# Designing an antibody Fv against a RelE/StbE toxin

The target is an addiction module toxin of the RelE/StbE family, from the Parcubacteria group.

Target sequence: MRYLITEEGLKTFKLLPKSIQKRILNKLDFIFENDNPLNFAKKLNYFEYGEYRMRIGDYRASFDVKKNVAYFLKFGHRKDIYK

The binder is an antibody Fv, numbered sequentially along each chain.

Starting design: VH: EVQLVQSGAEVKKPGESLKISCKGSGYKSSNIWNGWVRQMPGKGLEWMGMIDRVDSDTRYSPSFQGQVTISADKSITTAYLQWSSLKASDTAMYYCARSGDEPGEGVYDPWGQGTLVTVSS VL: DIVMTQTPLSSPVTLGQPASISCRSSQSLLDDDGDNLLSWLQQRPGQPPRLLIYKASNRFSGVPDRFSGSGAGTDFTLKISRVEAEDVGVYYCMQSTEEPYTFGGGTKVEIK

Predicted starting complex, target first:
Amino acid sequence: MRYLITEEGLKTFKLLPKSIQKRILNKLDFIFENDNPLNFAKKLNYFEYGEYRMRIGDYRASFDVKKNVAYFLKFGHRKDIYK
Amino acid sequence: EVQLVQSGAEVKKPGESLKISCKGSGYKSSNIWNGWVRQMPGKGLEWMGMIDRVDSDTRYSPSFQGQVTISADKSITTAYLQWSSLKASDTAMYYCARSGDEPGEGVYDPWGQGTLVTVSS
Amino acid sequence: DIVMTQTPLSSPVTLGQPASISCRSSQSLLDDDGDNLLSWLQQRPGQPPRLLIYKASNRFSGVPDRFSGSGAGTDFTLKISRVEAEDVGVYYCMQSTEEPYTFGGGTKVEIK
Repeated sequence: MRYLITEEGLKTFKLLPKSIQKRILNKLDFIFENDNPLNFAKKLNYFEYGEYRMRIGDYRASFDVKKNVAYFLKFGHRKDIYK
Repeated sequence: EVQLVQSGAEVKKPGESLKISCKGSGYKSSNIWNGWVRQMPGKGLEWMGMIDRVDSDTRYSPSFQGQVTISADKSITTAYLQWSSLKASDTAMYYCARSGDEPGEGVYDPWGQGTLVTVSS
Repeated sequence: DIVMTQTPLSSPVTLGQPASISCRSSQSLLDDDGDNLLSWLQQRPGQPPRLLIYKASNRFSGVPDRFSGSGAGTDFTLKISRVEAEDVGVYYCMQSTEEPYTFGGGTKVEIK
């Protein structure tokens, strides 16, 4: 499974500190080299910004999966991502 | 399934350094976090801290902050718990356990077999 | 820190009878998703802890169905419907809603 950060996802990604952006990308690269990246994710029922969520430290990233590609839609601190 | 194997029992003197290990059999397992739990003789469980083995994000209980170092190797299969100077009060059983990021935050499974550390003069 | 108060400290039980263990937290264990981040662990004599229940009520894979968890917010219960000899040990609740993660003081289950 590959991943892409959508234009929507970039809006919130670029608001994060540069060091956090780098840590997120490094962890996503590790996760998506795995045979089953969705083992690192939680399925969401009522979140308008994605079907799944991943954790990177105190930050969260949400995404949809279509045709075996993860499309990242929103990034934020765990306290803020659902607001 | 991931299995955790801890390094063997240690008998040490006060003031000596020690580094114990927790190795997982599941390379690239979704159980990224490695937690450390102390059990003093005849007592309950105490959370010491944890490390994300991928990005080295490290969290300590305030009770253990500055007392120990939690680390992981570059292969991400092994986590460590380290003392620079042991005290007699560090005599305990030390368990490692792993949890996922999501959906298993802080849900510890599996657990290692434990490492008995005895510190005596 | 979230204080976890576990009762009773000791639960001697006749074989085949139920056991009930209570865990109370000093603050709500609900996370931002509405999940109660409360685990129940079993430690048999001479063994490491073993996960029984996660998120208050979910039985972990391979755990017998005589174990059940319930509760929400600050009050949680572990029930063993029919205690067996292999259930002897110490049971802990653990919260992972806030760091530092904290445990209850433990409940010793033994056959009388």

The site on the target spans helices (Arg23, Lys27, Phe30, Phe40), strands (Arg53, Arg55, Arg60) and loops (Lys42, Asp58, Arg78, Tyr82). All structures and outcomes here are computed, not measured. Each step edits the template, meaning the best design so far, and is compared with it.

## Loops facing the charged residues

Problem: Step 1 combines heavy V54Y with light D32Q. Heavy Val54 rests against target Lys27 and Phe30, and light Asp32 against target Tyr82. How does the pair fare?

Solution: Predicted binding is greatly reduced, and the starting design remains the template. The model cannot place the variant reliably. Tyrosine may crowd the valine's space, or the lost charge may matter, but the edits cannot be judged separately.

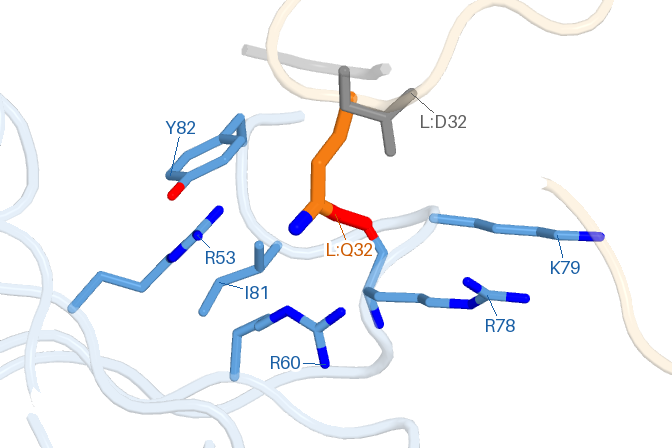
Light D32Q, with the old side chain gray, the new one orange, and target residues including Arg78 and Tyr82 blue. Each close-up shows one of several predicted models, with close polar atoms joined by dashes; the text counts only contacts that most of the models share.

Problem: Heavy Glu105 lies against target Arg55 and forms a salt bridge with it. What does heavy E105D do in step 2?

Solution: The variant scores far below the template and is dropped. No dependable pose emerges. Aspartate keeps the charge but is one methylene shorter, so reach probably matters here.

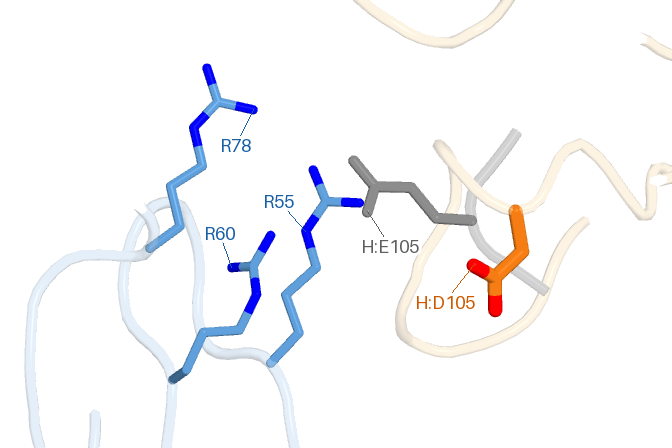
Heavy E105D, laid onto the template's pose, with target Arg55, Arg60 and Arg78.

Problem: Light Asp33 forms salt bridges with target Lys42 and Arg53. What follows from light D33E in step 3?

Solution: Predicted binding is improved, and this variant becomes the template. Light Glu33 keeps those bridges, adds target Arg60 and hydrogen-bonds to target Tyr82. Elsewhere, heavy Asp101 pairs with target Arg53, and light Asp32 with target Arg78. The longer acid seems to reach further into the basic cluster.

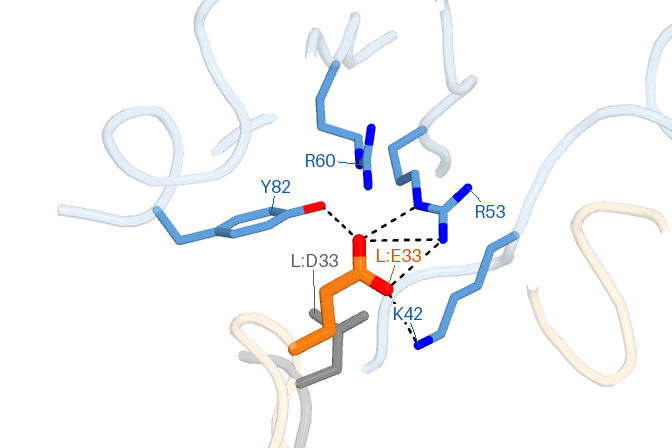
Light D33E with target Lys42, Arg53, Arg60 and Tyr82.

Problem: Step 4 makes heavy D52T, replacing an aspartate that forms a salt bridge with target Lys27. What happens?

Solution: By the model, the variant is much less likely to bind, so the aspartate stays. Its placement is uncertain, but neutral threonine cannot form the salt bridge, which is the likely cost.

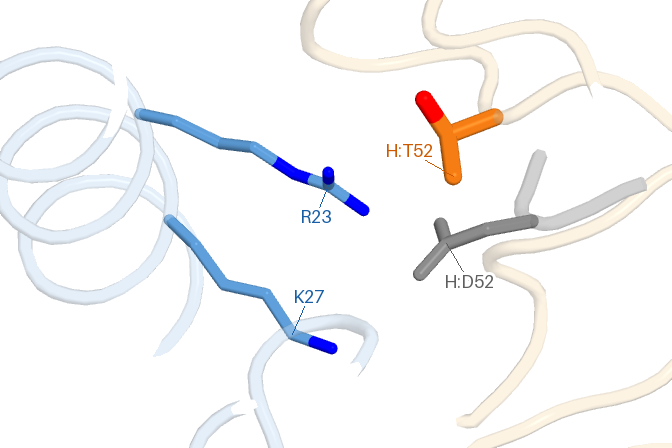
Heavy D52T with target Arg23 and Lys27.

Problem: Heavy Glu105 now bridges to target Arg55 and Arg60, and light Asp32 to target Arg78. How do heavy E105D and light D32S fare together in step 5?

Solution: Predicted binding falls sharply, and neither edit is kept. The model settles on no reliable arrangement. Given step 2, the shorter heavy-chain acid may be explanation enough, leaving the serine's effect unknown.

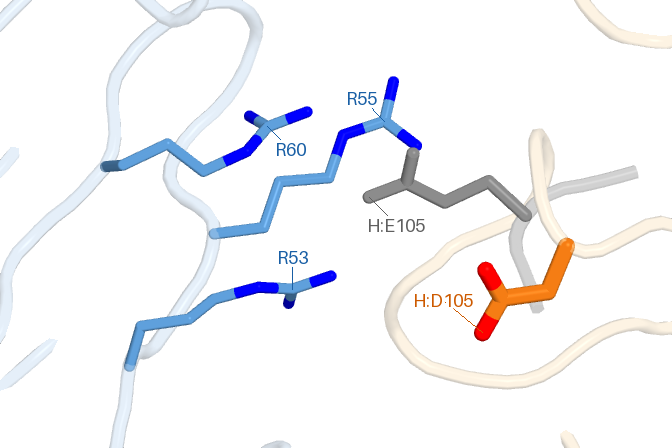
Heavy E105D, superimposed on the template's pose, with target Arg53, Arg55 and Arg60.

## The rim of the interface

Problem: Step 6 pairs heavy Y27L with heavy S29K. The tyrosine has no lasting target contact, while the serine hydrogen-bonds to target Asn34. What is the effect?

Solution: Predicted binding is essentially unchanged, and the template stands. Leucine makes no stable contact either, and lysine only grazes target Asn34 and Phe40. Heavy Glu102 also loses touch with target Lys42. The serine's hydrogen bond appears to contribute little.

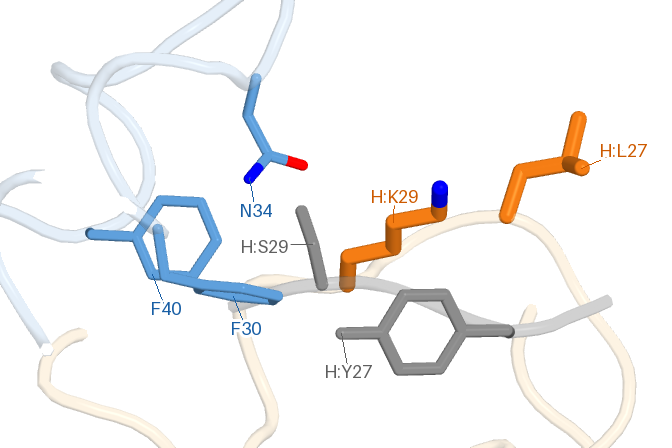
Heavy S29K and Y27L with target Phe30, Asn34 and Phe40.

Problem: Light Glu99 just brushes target Arg55. What does light E99Q do in step 7?

Solution: The variant scores about level with the template and is not adopted. Glutamine holds no steady contact, and among other rearrangements heavy Asp101 switches from target Arg53 to Lys27. An acid so loosely engaged probably adds little.

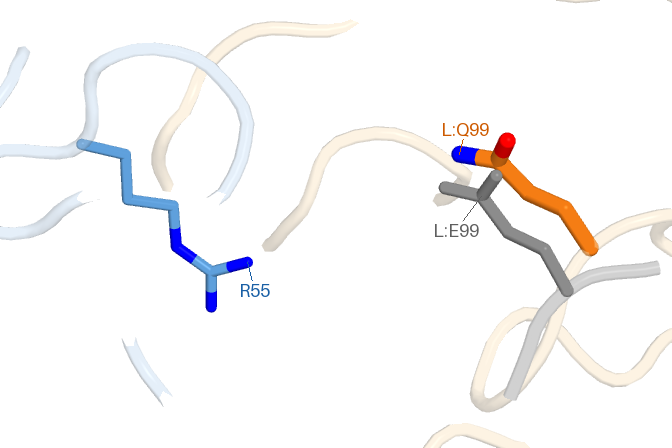
Light E99Q with target Arg55.

## CDR-H2 and CDR-L1

Problem: Step 8 combines heavy D55E and light E33M. Heavy Asp55 pairs with target Arg23, while light Glu33 engages target Lys42, Arg53, Arg60 and Tyr82. How does the variant compare?

Solution: Predicted binding is reduced, and both edits are discarded. The pose shifts, and heavy Glu55 touches target Arg23 without a salt bridge. Methionine lies along the target's basic cluster, with a backbone hydrogen bond to Lys42. Packing seems a poor substitute for charge pairing, though either edit could be responsible.

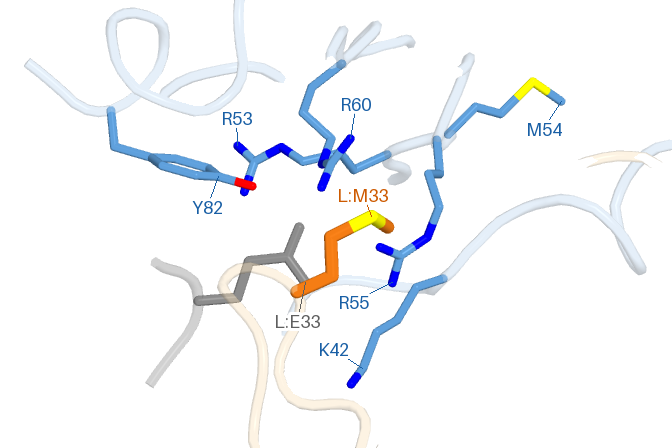
Light E33M with target Lys42, Arg53, Met54, Arg55, Arg60 and Tyr82.

Problem: Heavy Asp57 meets target Arg23 through both packing and a salt bridge. What comes of heavy D57Y in step 9?

Solution: By the model, the variant is about as likely to bind, and the template is retained. Tyrosine still leans on target Arg23, while heavy Arg59 loses its bridge to target Asp58. An aromatic ring can sit favorably against arginine, which may offset the losses.

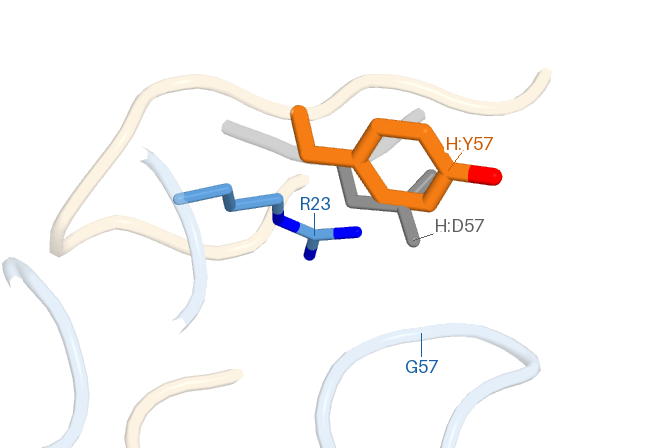
Heavy D57Y with target Arg23 and Gly57.

Problem: Step 10 makes light E33Q, at the glutamate that bridges target Lys42, Arg53 and Arg60 and hydrogen-bonds to Tyr82. How does the amide fare?

Solution: It scores below the template, so glutamate stays. Glutamine merely rests against target Lys42 and Leu44, although light Asp31 and Asp32 pick up bridges to target Lys42 and Arg53, respectively. Because amide and acid are similar in size, charge is probably what this position needs.

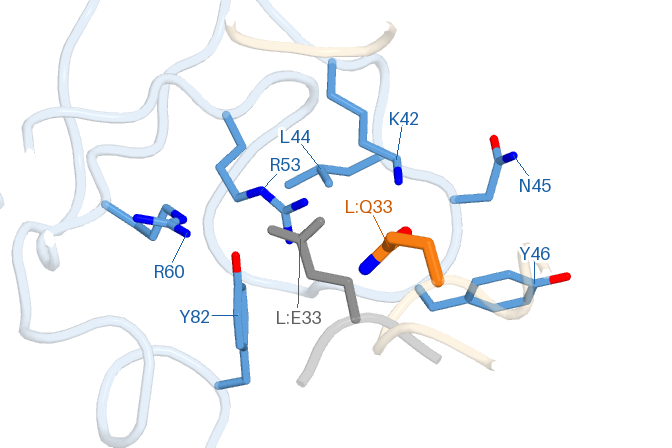
Light E33Q with target residues including Lys42, Leu44, Arg53 and Arg60.

## CDR-H3 and its heavy-chain neighbors

Problem: Heavy Pro103 touches target Lys42 in the starting design but has no persistent contact in the current template. What does heavy P103Y do in step 11?

Solution: Predicted binding is greatly improved, making this the new template. Tyrosine has no persistent contact either. Heavy Glu105 gains a bridge to target Arg53, while heavy Glu102 releases target Lys42 and light Asp32 releases target Arg78. The contacts do not readily explain so large a gain, but replacing proline may let the loop position its acids better.

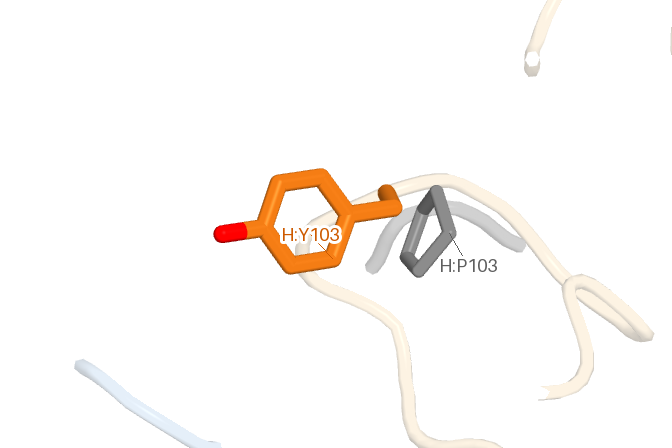
Heavy P103Y, with no target residue near enough to be drawn.

Problem: Heavy Asp101 now lies against target Arg53 and Arg55, forming salt bridges with them. What follows from heavy D101V in step 12?

Solution: The model finds the variant less likely to bind, and it is set aside. Valine contacts target Phe40 and Ala41 instead. That nonpolar packing apparently does not repay the lost bridges.

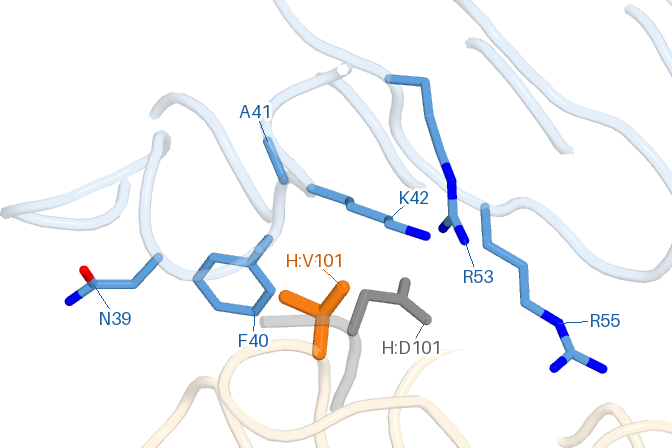
Heavy D101V with target residues including Phe40, Ala41, Arg53 and Arg55.

Problem: Step 13 makes heavy D101R, replacing the same partner of target Arg53 and Arg55. How does arginine fare?

Solution: Predicted binding drops steeply, and the template stands. No trustworthy pose is found. A positive side chain facing these arginines probably turns attraction into repulsion.

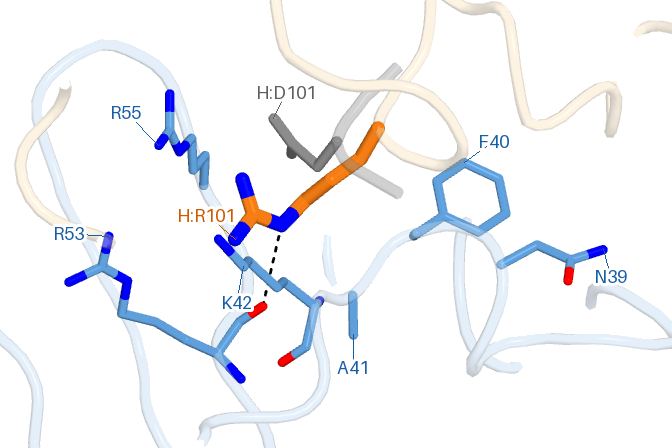
Heavy D101R with target residues including Lys42, Arg53 and Arg55.

Problem: Heavy Arg59 forms a salt bridge with target Asp58. What does heavy R59I do in step 14?

Solution: The variant scores far below the template and is dropped. Isoleucine only skims target Arg55. Although new bridges form elsewhere, heavy Asp101 loses its bridge to target Arg53, and light Glu33 its bridge to target Lys42. Since step 9 loses the Asp58 bridge at no evident cost, this wider disturbance may be much of the cause.

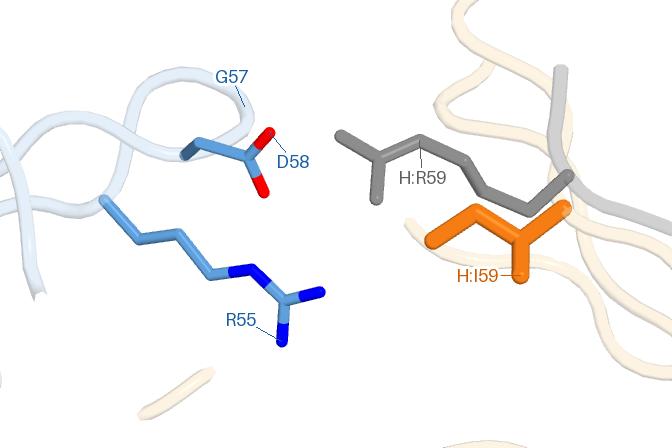
Heavy R59I with target Arg55, Gly57 and Asp58.

Problem: Heavy Glu102 makes glancing contact with target Asn39 and Ala41. What happens with heavy E102Y in step 15?

Solution: Predicted binding is about the same, and the edit is not carried forward. Tyrosine lightly touches those residues and target Leu38. Neither side chain seems engaged enough to matter much.

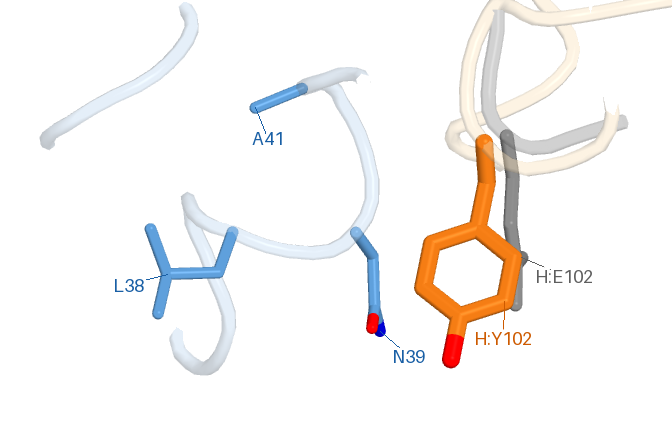
Heavy E102Y with target Leu38, Asn39 and Ala41.

Problem: Step 16 combines heavy N34S and heavy D101E. The asparagine has no regular target contact, while the aspartate bridges target Arg53 and Arg55. What is the result?

Solution: The variant scores above the template and replaces it. Serine likewise lacks regular contact. Heavy Glu101 keeps the bridges and also reaches target Phe40 and Ala41, while light Glu33 regains a bridge to target Arg60. Glutamate plausibly unites aspartate's charge with the packing seen for valine, but neither edit is tested alone.

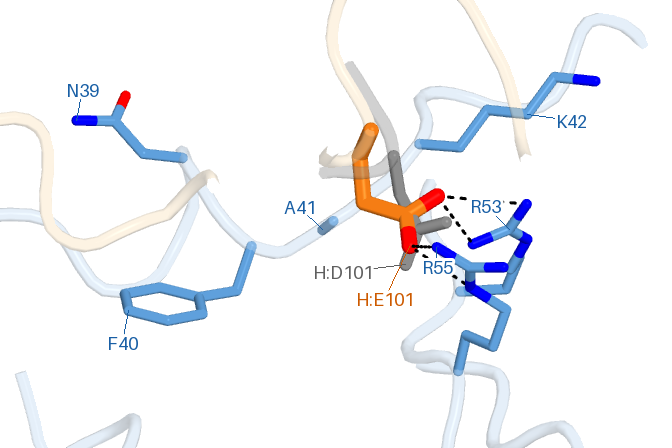
Heavy D101E with target residues including Phe40, Ala41, Arg53 and Arg55.

## The whole interface

The best design comes from step 16 and carries light D33E with heavy N34S, D101E and P103Y. Its predicted binding is far better than the starting design's, and the model is confident of its interface.

Final design: VH: EVQLVQSGAEVKKPGESLKISCKGSGYKSSNIWSGWVRQMPGKGLEWMGMIDRVDSDTRYSPSFQGQVTISADKSITTAYLQWSSLKASDTAMYYCARSGEEYGEGVYDPWGQGTLVTVSS VL: DIVMTQTPLSSPVTLGQPASISCRSSQSLLDDEGDNLLSWLQQRPGQPPRLLIYKASNRFSGVPDRFSGSGAGTDFTLKISRVEAEDVGVYYCMQSTEEPYTFGGGTKVEIK

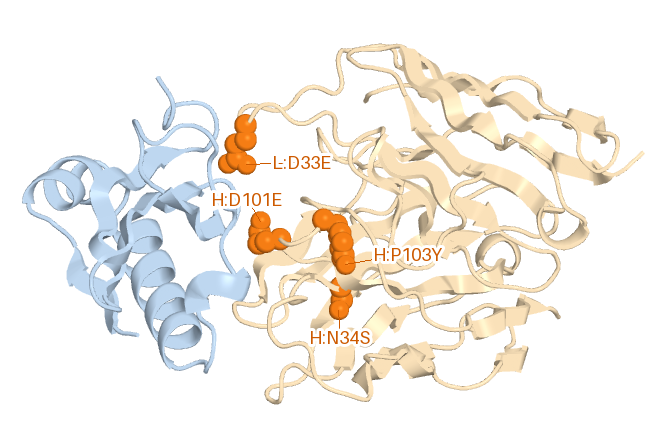
The final complex, with the target pale blue, the binder pale orange and side chains that differ from the start as orange spheres.

The predictions favor long acids against the target's basic cluster of Lys42, Arg53, Arg55 and Arg60: glutamates at light 33, heavy 101 and heavy 105, supported by light Asp35. At target Arg23 and Lys27, they favor keeping heavy Asp52 and probably Asp55, while heavy 57 also accepts tyrosine. Heavy Val54 and Ile76 supply nonpolar packing on target Phe30. The model also prefers arginine to isoleucine at heavy 59, opposite target Asp58, and tyrosine to proline at heavy 103, perhaps for loop shape.

Edits at the lightly engaged rim make little predicted difference. The ones to avoid, by the model, are shortening heavy Glu105, removing the charge from heavy 52, 59 or 101 or light 33, and placing a positive side chain at heavy 101.